Researcher: The target is a YgjP-like metallopeptidase domain-containing protein, with this sequence: MKRQTERFFCTYASVYQKTVVCQKTGIIICVTQSLFIRLLKFRRKSPKDYLRCKEAARDLVLTRLNYFNSFYSFTWNRIAIKNTTRRWGSCSKKRNLNFCYKVVLLDPGLADYIIVHELCHLGQFNHSAKYWELVARAIPDYKKQRLQLKAMSISRRYS

The starting minibinder is: DKDYPYDLLIEMEITVTDKNGKILTILSGEALIKVKDEKEAEEIKKLAKEILDKIFEEVVEEAKKQ

In silico complex, binder last:
Amino acid sequence: MKRQTERFFCTYASVYQKTVVCQKTGIIICVTQSLFIRLLKFRRKSPKDYLRCKEAARDLVLTRLNYFNSFYSFTWNRIAIKNTTRRWGSCSKKRNLNFCYKVVLLDPGLADYIIVHELCHLGQFNHSAKYWELVARAIPDYKKQRLQLKAMSISRRYS
Amino acid sequence: DKDYPYDLLIEMEITVTDKNGKILTILSGEALIKVKDEKEAEEIKKLAKEILDKIFEEVVEEAKKQ
């Protein structure tokens, strides 16, 4: 069965830096620029997309949670797949993990980042430095995925 | 819209760090632009690079005056 898909078509990323010696103080600093550009083509949502994707999303999330949890050995209470546009995922204080069904439509690296993001809340509820150390254990270059999700309308919670 | 089926997402950032990697300043900007095709996207990417490069050089020159 052919379905509407959401895809990233083209990504441009550049990082450039320059070392500067301050004239009056002699202090050395580094100035870094980064540019991230993503071209996206979205297809119309359909209620049947949720129903068709829900079981695939559950299978993906469970498979990847169990894989990544080998780095942490956390426990969770419940996993649910939601039809929402507000968040990619969440973790409650009761250790309930929720994920948007659209995670199954993302590039695997983005899906993995979202899954690890919520998994690490079982160890650190706040987005402290300690929390990001947990994330980096599984995804050392997580900052790339953070930038990609930040460019999407619901991504602020992952920054 | 059918005439503008693509979203072009742009994120720019300039970070100033000391020699140890401590972040001193972050400047950032974001845009979401609807475009018709890849050609329009390329034109906007070129403009975004020009803007970022100009701001980057301004930050570098101000830092040199410190």
């Amino acid at each position: 069965m052919k379905r509407q898909t959401e895809r990233f078509f083209c990504t441009y990323a550049s990082v450039y830096q320059k070392t500067v010696v301050c004239q009056k103080t002699g202090i050395i600093i580094c100035v870094t620029q980064s540019l991230f550009i993503r071209l996206l083509k979205f297809r119309r949502k359909s209620p049947k997309d949720y129903l068709r994707c829900k079981e695939a999303a559950r299978d993906l999330v469970l498979t990847r949670l169990n894989y990544f949890n080998s780095f942490y050995s956390f426990t969770w209470n419940r996993i649910a797949i939601k039809n929402t546009t507000r968040r990619w995922g969440s973790c409650s204080k009761k250790r309930n993990l929720n994920f948007c069904y659209k995670v199954v439509l993302l590039d695997p690296g983005l899906a993995d980042y979202i899954i690890v993001h919520e998994l690490c809340h079982l160890g650190q509820f706040n987005h402290s430095a300690k929390y990001w150390e947990l994330v980096a254990r599984a995804i050392p270059d997580y900052k790339k995925q953070r930038l990609q999700l930040k460019a999407m309308s619901i991504s602020r919670r992952y920054s | 819209d059918k005439d503008y089926p693509y979203d072009l997402l742009i994120e720019m950032e300039i970070t100033v760090t000391d020699k140890n990697g401590k972040i001193l300043t972050i400047l950032s900007g974001e845009a979401l632009i609807k475009v018709k095709d890849e050609k329009e996207a390329e034109e906007i990417k070129k403009l975004a690079k020009e803007i970022l490069d100009k701001i980057f050089e301004e930050v570098v020159e101000e830092a040199k005056k410190q």

Modeller: Every structure and outcome here is a computed prediction, with nothing measured in a lab.

Researcher: What does L8V+T17I do to the binder?

Modeller: Its Leu8 rests against target Ile37 and Leu39, and its Thr17 pairs with target Cys30 through backbone hydrogen bonding. The variant ranks far lower and has no reliable pose. Valine may be too short to replace Leu8, though either mutation could be responsible.

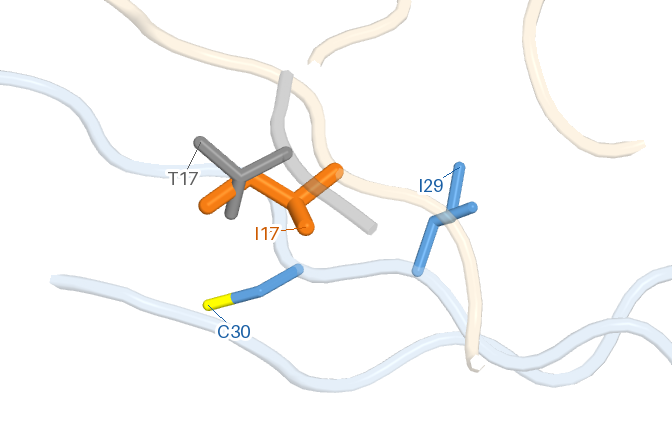
T17I on the baseline pose, with the old side chain gray, the new one orange, and target Ile29 and Cys30 blue. These views use one predicted model apiece and draw its polar contacts as dashes; the text goes by what most predictions agree on, which may be fewer bonds.

Researcher: And Y6I+L52S?

Modeller: Binder Tyr6 contacts target Phe9, Leu39 and Lys41, while Leu52, on the binder's helix, meets target Gln33 and Leu35. Predicted binding is about unchanged, so the start remains the baseline. Ile6 keeps only Leu39, while Ser52 keeps Leu35 and hydrogen bonds to Gln33, perhaps offsetting contacts lost here and nearby.

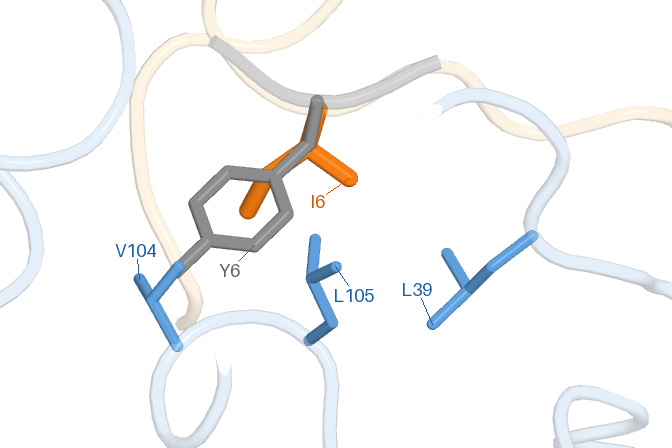
Y6I, overlaid on the new pose, near target Leu39, Val104 and Leu105.

Researcher: What about L8F+K64L?

Modeller: Besides Leu8, this changes binder Lys64, which touches target Val20, bonds to Gln23's backbone and sits near the like-charged Lys18. The modelled interaction gets much weaker, with no dependable pose. Removing charge repulsion ought to help, so I suspect the bulkier Phe8.

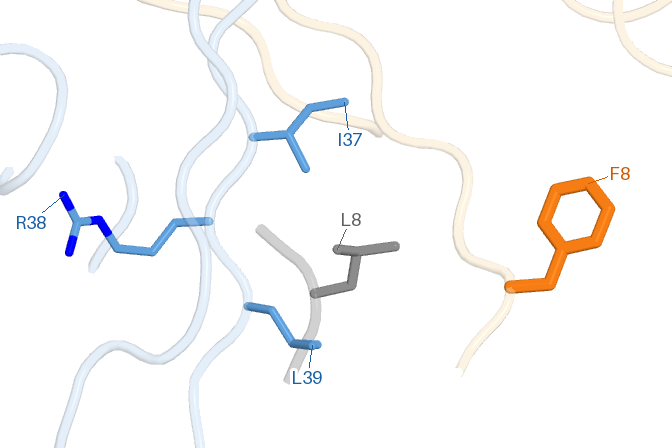
L8F on the baseline pose, beside target Ile37, Arg38 and Leu39.

Researcher: How does T15Q+T17K+F56L+A63V fare?

Modeller: The threonines pair with target Thr32 and Cys30. Binder Phe56 covers target Tyr16, Lys18 and Val31 through Gln33, and binder Ala63 grazes target Val20, Cys22 and Ile29. This is a far poorer predicted binder that cannot be confidently placed. Losing the broad aromatic contact is one possible cause.

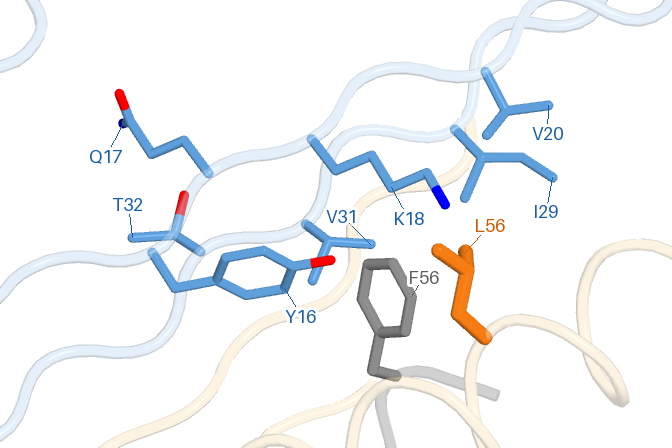
F56L among target Tyr16, Lys18, Val31 and Thr32.

Researcher: What happens with I10V+V60P?

Modeller: Binder Ile10 touches target Ile37, and binder Val60 meets target Lys18, Val20 and Val31. The pair is predicted to weaken binding greatly, leaving no trustworthy pose. Proline lacks the backbone amide hydrogen a helix needs, so it probably distorts this one.

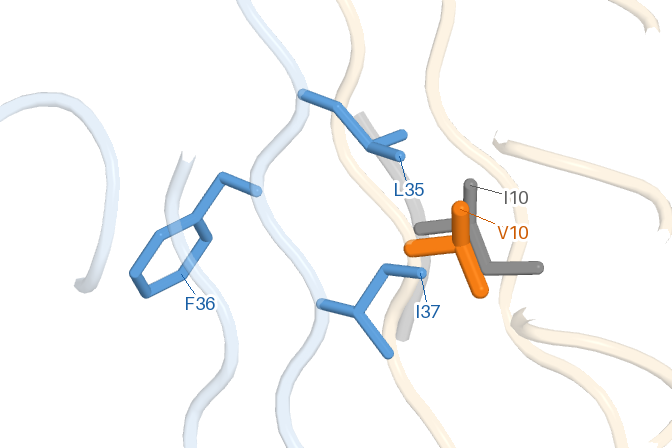
I10V on the baseline pose, near target Leu35, Phe36 and Ile37.

Researcher: And Y6F+L8Y?

Modeller: Both original residues lean on target Leu39, with Tyr6 also reaching Phe9 and Lys41, and Leu8 reaching Ile37. The variant ranks far lower, and its placement is uncertain. A large ring with a polar tip may fit poorly in Leu8's hydrophobic spot.

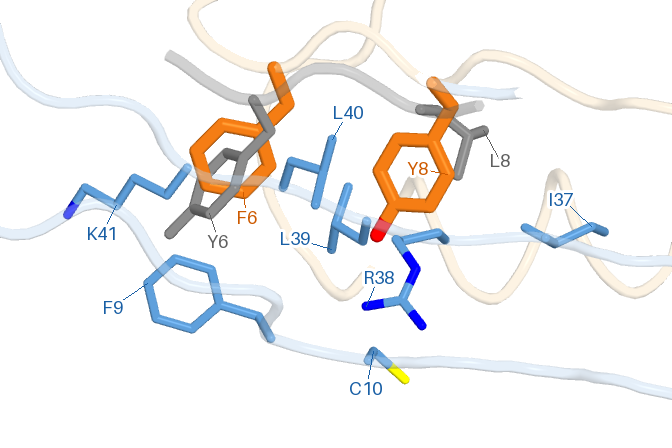
Y6F+L8Y on the baseline pose, with target Phe9, Ile37, Leu39 and Lys41.

Researcher: What does T17V+F56L give?

Modeller: It replaces the threonine paired with target Cys30 and the ring lying across target Tyr16 and Val31. The modelled interaction gets far weaker, without a credible pose. Both F56L variants suggest the ring matters, but both also change Thr17.

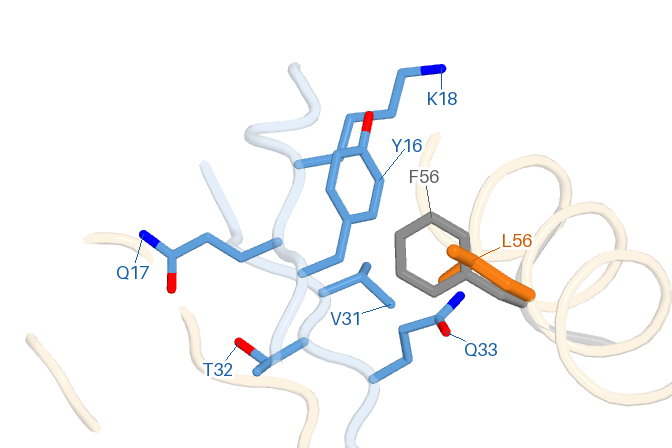
F56L on the baseline pose, facing target Tyr16, Lys18, Val31 and Gln33.

Researcher: How about L8Q+A63M?

Modeller: Binder Leu8 sits on target Ile37 and Leu39, while Ala63 only skims the target around Ile29. This is a much poorer predicted binder, with no clear placement. Glutamine may bury polar atoms against hydrophobic neighbours, or methionine may crowd the helix's end.

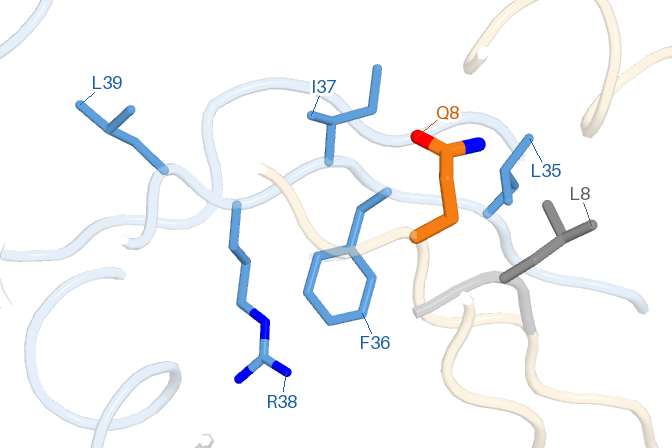
L8Q beside target Ile37, Arg38 and Leu39.

Researcher: And Y6F+L9Q?

Modeller: Binder Tyr6 touches target Phe9, Leu39 and Lys41, while binder Leu9 only pairs with target Arg38's backbone. The variant ranks higher and becomes the baseline. Phe6 retains Leu39 and Lys41. Gln9 keeps the pairing and adds packing and a hydrogen bond with Arg38, plausibly suiting that charged neighbour better. Since Y6F is tolerated here, L8Y looks like the earlier problem.

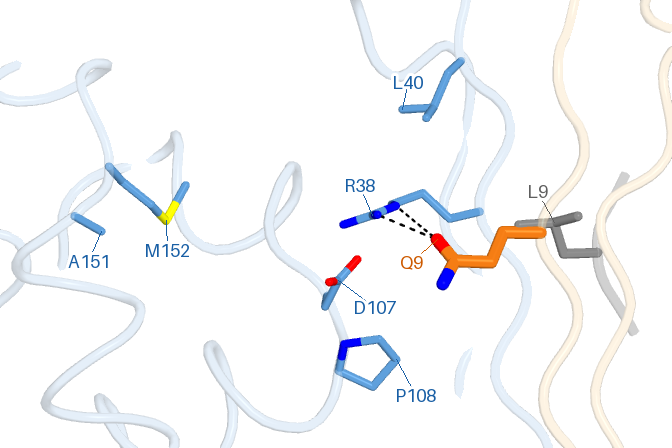
L9Q with target Arg38, Leu40 and Pro108.

Researcher: From there, what does I14G+A41Y+L52I+A63W do?

Modeller: In order, the original residues contact target Gln33, Leu39, both Gln33 and Leu35, and Ile29. The set is predicted to weaken binding sharply, and no reliable complex emerges. Large rings replacing alanines could clash, and glycine could loosen the strand.

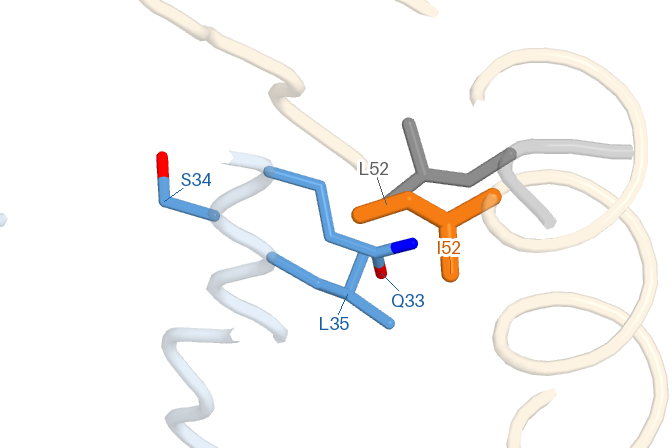
L52I on the baseline pose, near target Gln33, Ser34 and Leu35.

Researcher: What about L8M+E13L+T17V+A41L?

Modeller: Binder Leu8 and Ala41 share target Leu39, while binder Glu13 and Thr17 pair with target Ser34 and Cys30. The variant ranks far lower, with its pose unresolved. Crowding around Leu39 is possible, but no single mutation is isolated.

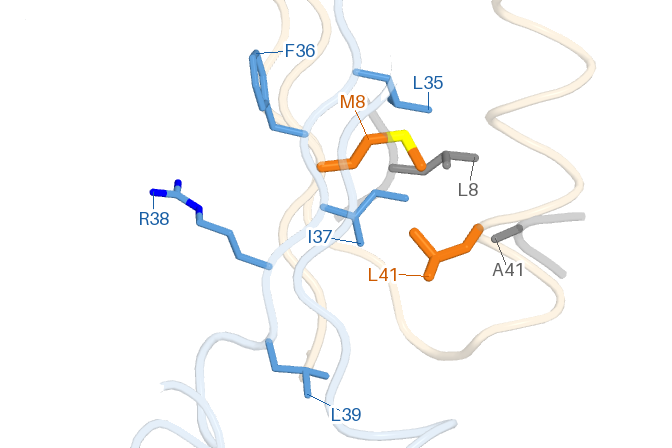
L8M+A41L around target Ile37 and Leu39.

Researcher: And E11L+M12G+E13L+E30Y?

Modeller: Binder Glu11 pairs with and touches target Phe36, Met12 touches target Leu35, and Glu13 pairs with target Ser34. Glu30, on the binder's second strand, has no steady contact. The modelled interaction gets far stronger, making this the baseline.

Both leucines keep the backbone pairing, while Gly12 makes little contact. Leu11 now reaches Asp59, Leu60, Thr63 and Arg64 on a target helix, and Tyr30 lies against target Leu60, Arg64 and Pro108. Binder Gln9, Ile26 and Ser28 also engage that helix, though binder Val59 and Val60 lose some packing. Replacing glutamates with more hydrophobic side chains probably lets the sheet cover this additional surface.

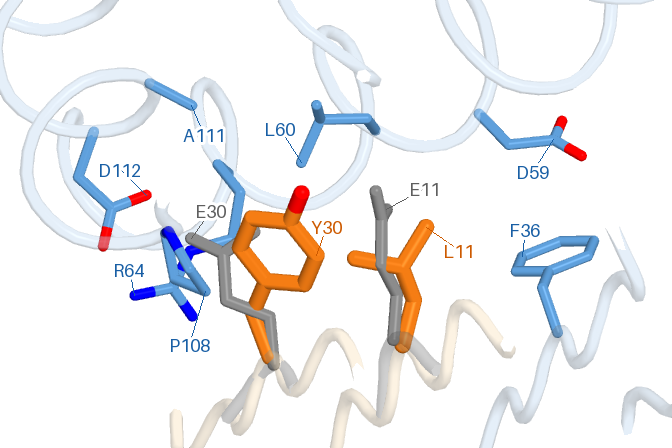
E11L+E30Y, overlaid on the new pose, with target Phe36, Leu60, Arg64 and Pro108.

Researcher: How does L52Q+K64Y compare?

Modeller: Binder Leu52 contacts target Gln33 and Leu35, and binder Lys64 still sits by target Lys18, Val20 and Gln23. This is a better predicted binder and becomes the baseline. Gln52 hydrogen bonds to Gln33 and target Ser34's backbone while keeping Leu35. Tyr64 retains the backbone bond to Gln23 and rests against it. Added hydrogen bonding and relief of the lysine repulsion may both contribute.

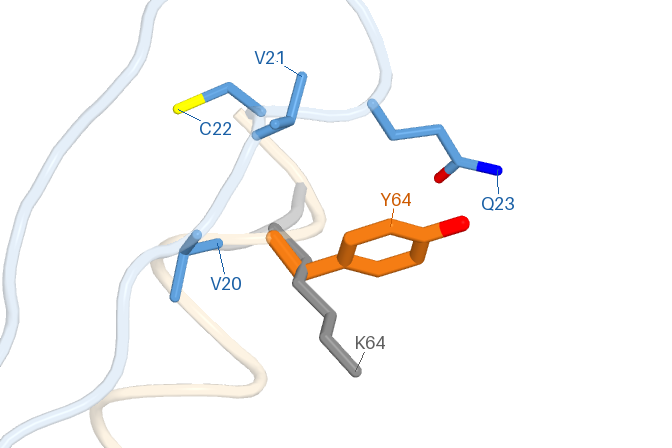
K64Y beside target Val20, Cys22 and Gln23.

Researcher: What happens with L24W+A31T?

Modeller: On the binder's second strand, Leu24 grazes target Ile29 and Ala31 has no stable contact. The variant ranks far lower. Trp24 gains packing against target Ile27 and Ile29, but binder Gln9 loses its hold on target Ala56. The sheet may sit differently, though the local contacts do not explain so large a drop.

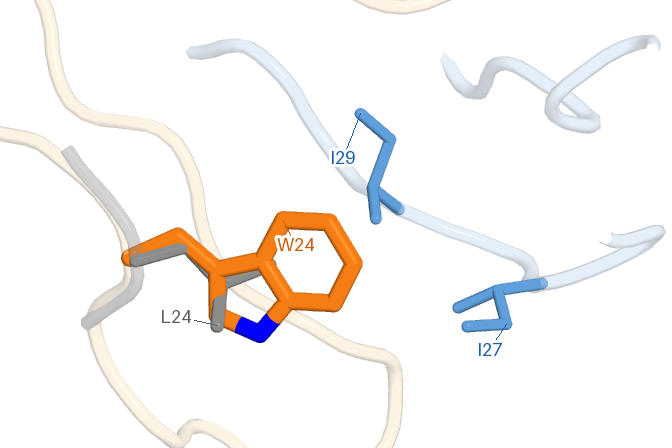
L24W, overlaid on the new pose, with target Ile27 and Ile29.

Researcher: And A48F+K65T?

Modeller: Both helix residues make only glancing contacts, Ala48 with target Leu35 and Ile37, and Lys65 with target Gln23 and Lys24. The pair is predicted to weaken binding greatly. Phe48 presses on Leu35, and Thr65 stays peripheral. Despite new backbone bonds elsewhere, binder Leu8 loses target Ile37 and binder Gln9 loses target Ala56, so the ring may displace the neighbouring strand.

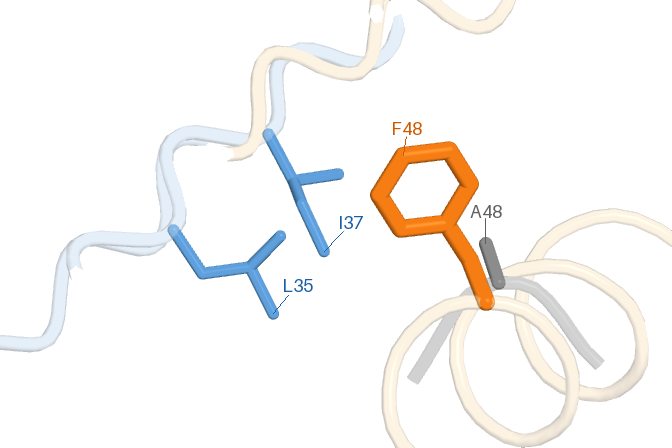
A48F next to target Leu35 and Ile37.

Researcher: What does F6W+Q9E+G12A+Q66Y do?

Modeller: Binder Phe6 touches target Leu39 and Lys41, Gln9 bonds to target Arg38 and Ala56, Gly12 skims target Ser34, Leu35 and Thr63, and Gln66 meets target Cys22, Lys24 and Thr25. The modelled interaction gets much weaker, and the pose shifts. Trp6 keeps its partners, but Tyr66 loses the Lys24 bond. Glu9 forms a salt bridge with Arg38 yet releases Ala56, and binder Leu11 leaves target Asp59, Leu60 and Thr63. Losing those helix contacts probably outweighs the salt bridge.

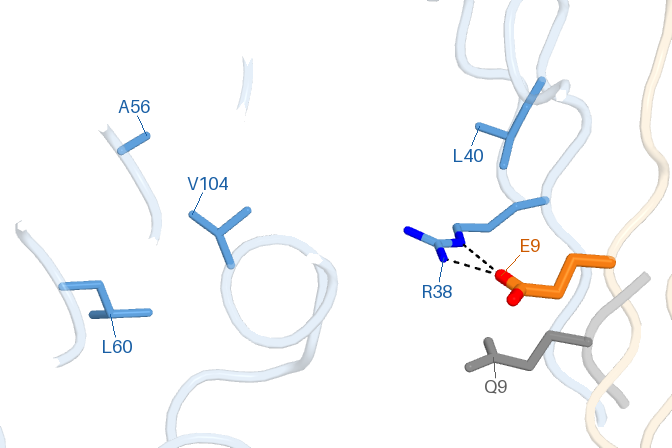
Q9E with target Arg38, Ala56 and Leu60.

Researcher: How about F6R+T15K+L24K+K49I?

Modeller: In order, the original residues meet target Leu39 and Lys41, Thr32's backbone, Ile29 lightly, and Tyr12. The variant ranks far lower and lacks a convincing pose. New positive charges near target Lys41 and hydrophobic Ile29 may be unfavorable.

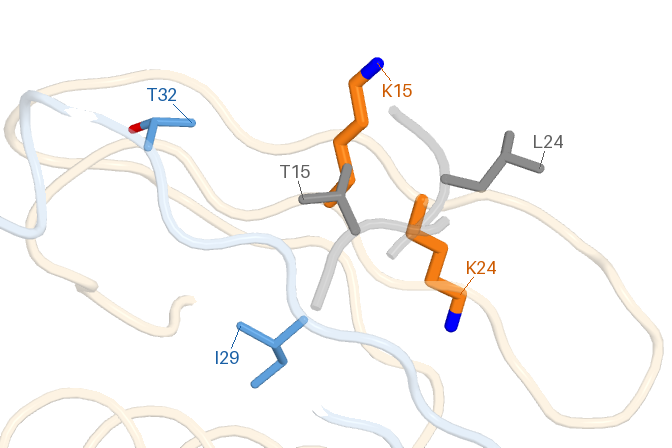
T15K+L24K near target Ile29 and Thr32.

Researcher: Which design is best overall?

Modeller: The one carrying Y6F+L9Q+E11L+M12G+E13L+E30Y+L52Q+K64Y, a far better predicted binder than the start: DKDYPFDLQILGLITVTDKNGKILTILSGYALIKVKDEKEAEEIKKLAKEIQDKIFEEVVEEAYKQ

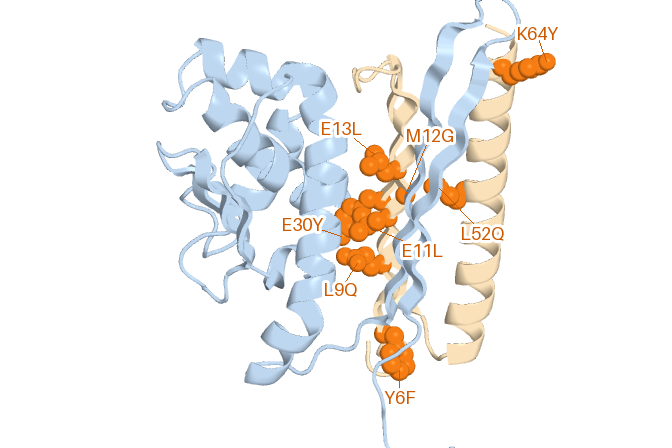
The final complex, with the target pale blue, the binder pale orange and side chains changed from the start as orange spheres.

Researcher: What does this target want from a binder?

Modeller: The predictions favor a binder strand, residues 7 to 17, paired along target Cys30 to Leu40. Binder Leu8 and Ile10 supply aliphatic packing around target Ile37, Phe6 covers target Leu39, and Phe56 lays a ring over target Tyr16 and Val31.

They also favor covering the target helix around Leu60 and Arg64 with hydrophobic Leu11 and aromatic Tyr30, accompanied by Gly12 and Leu13. Neutral hydrogen bonding side chains appear to suit binder positions 9 and 52, and an uncharged tyrosine suits 64. These mutations come in groups, so individual credit is uncertain.

With the same caution, the predictions disfavor replacing binder Leu8, Thr17 or Phe56, enlarging its alanines at 41, 48 or 63, and putting proline in its helix. They also disfavor gaining a local contact at the expense of the hold on the target helix.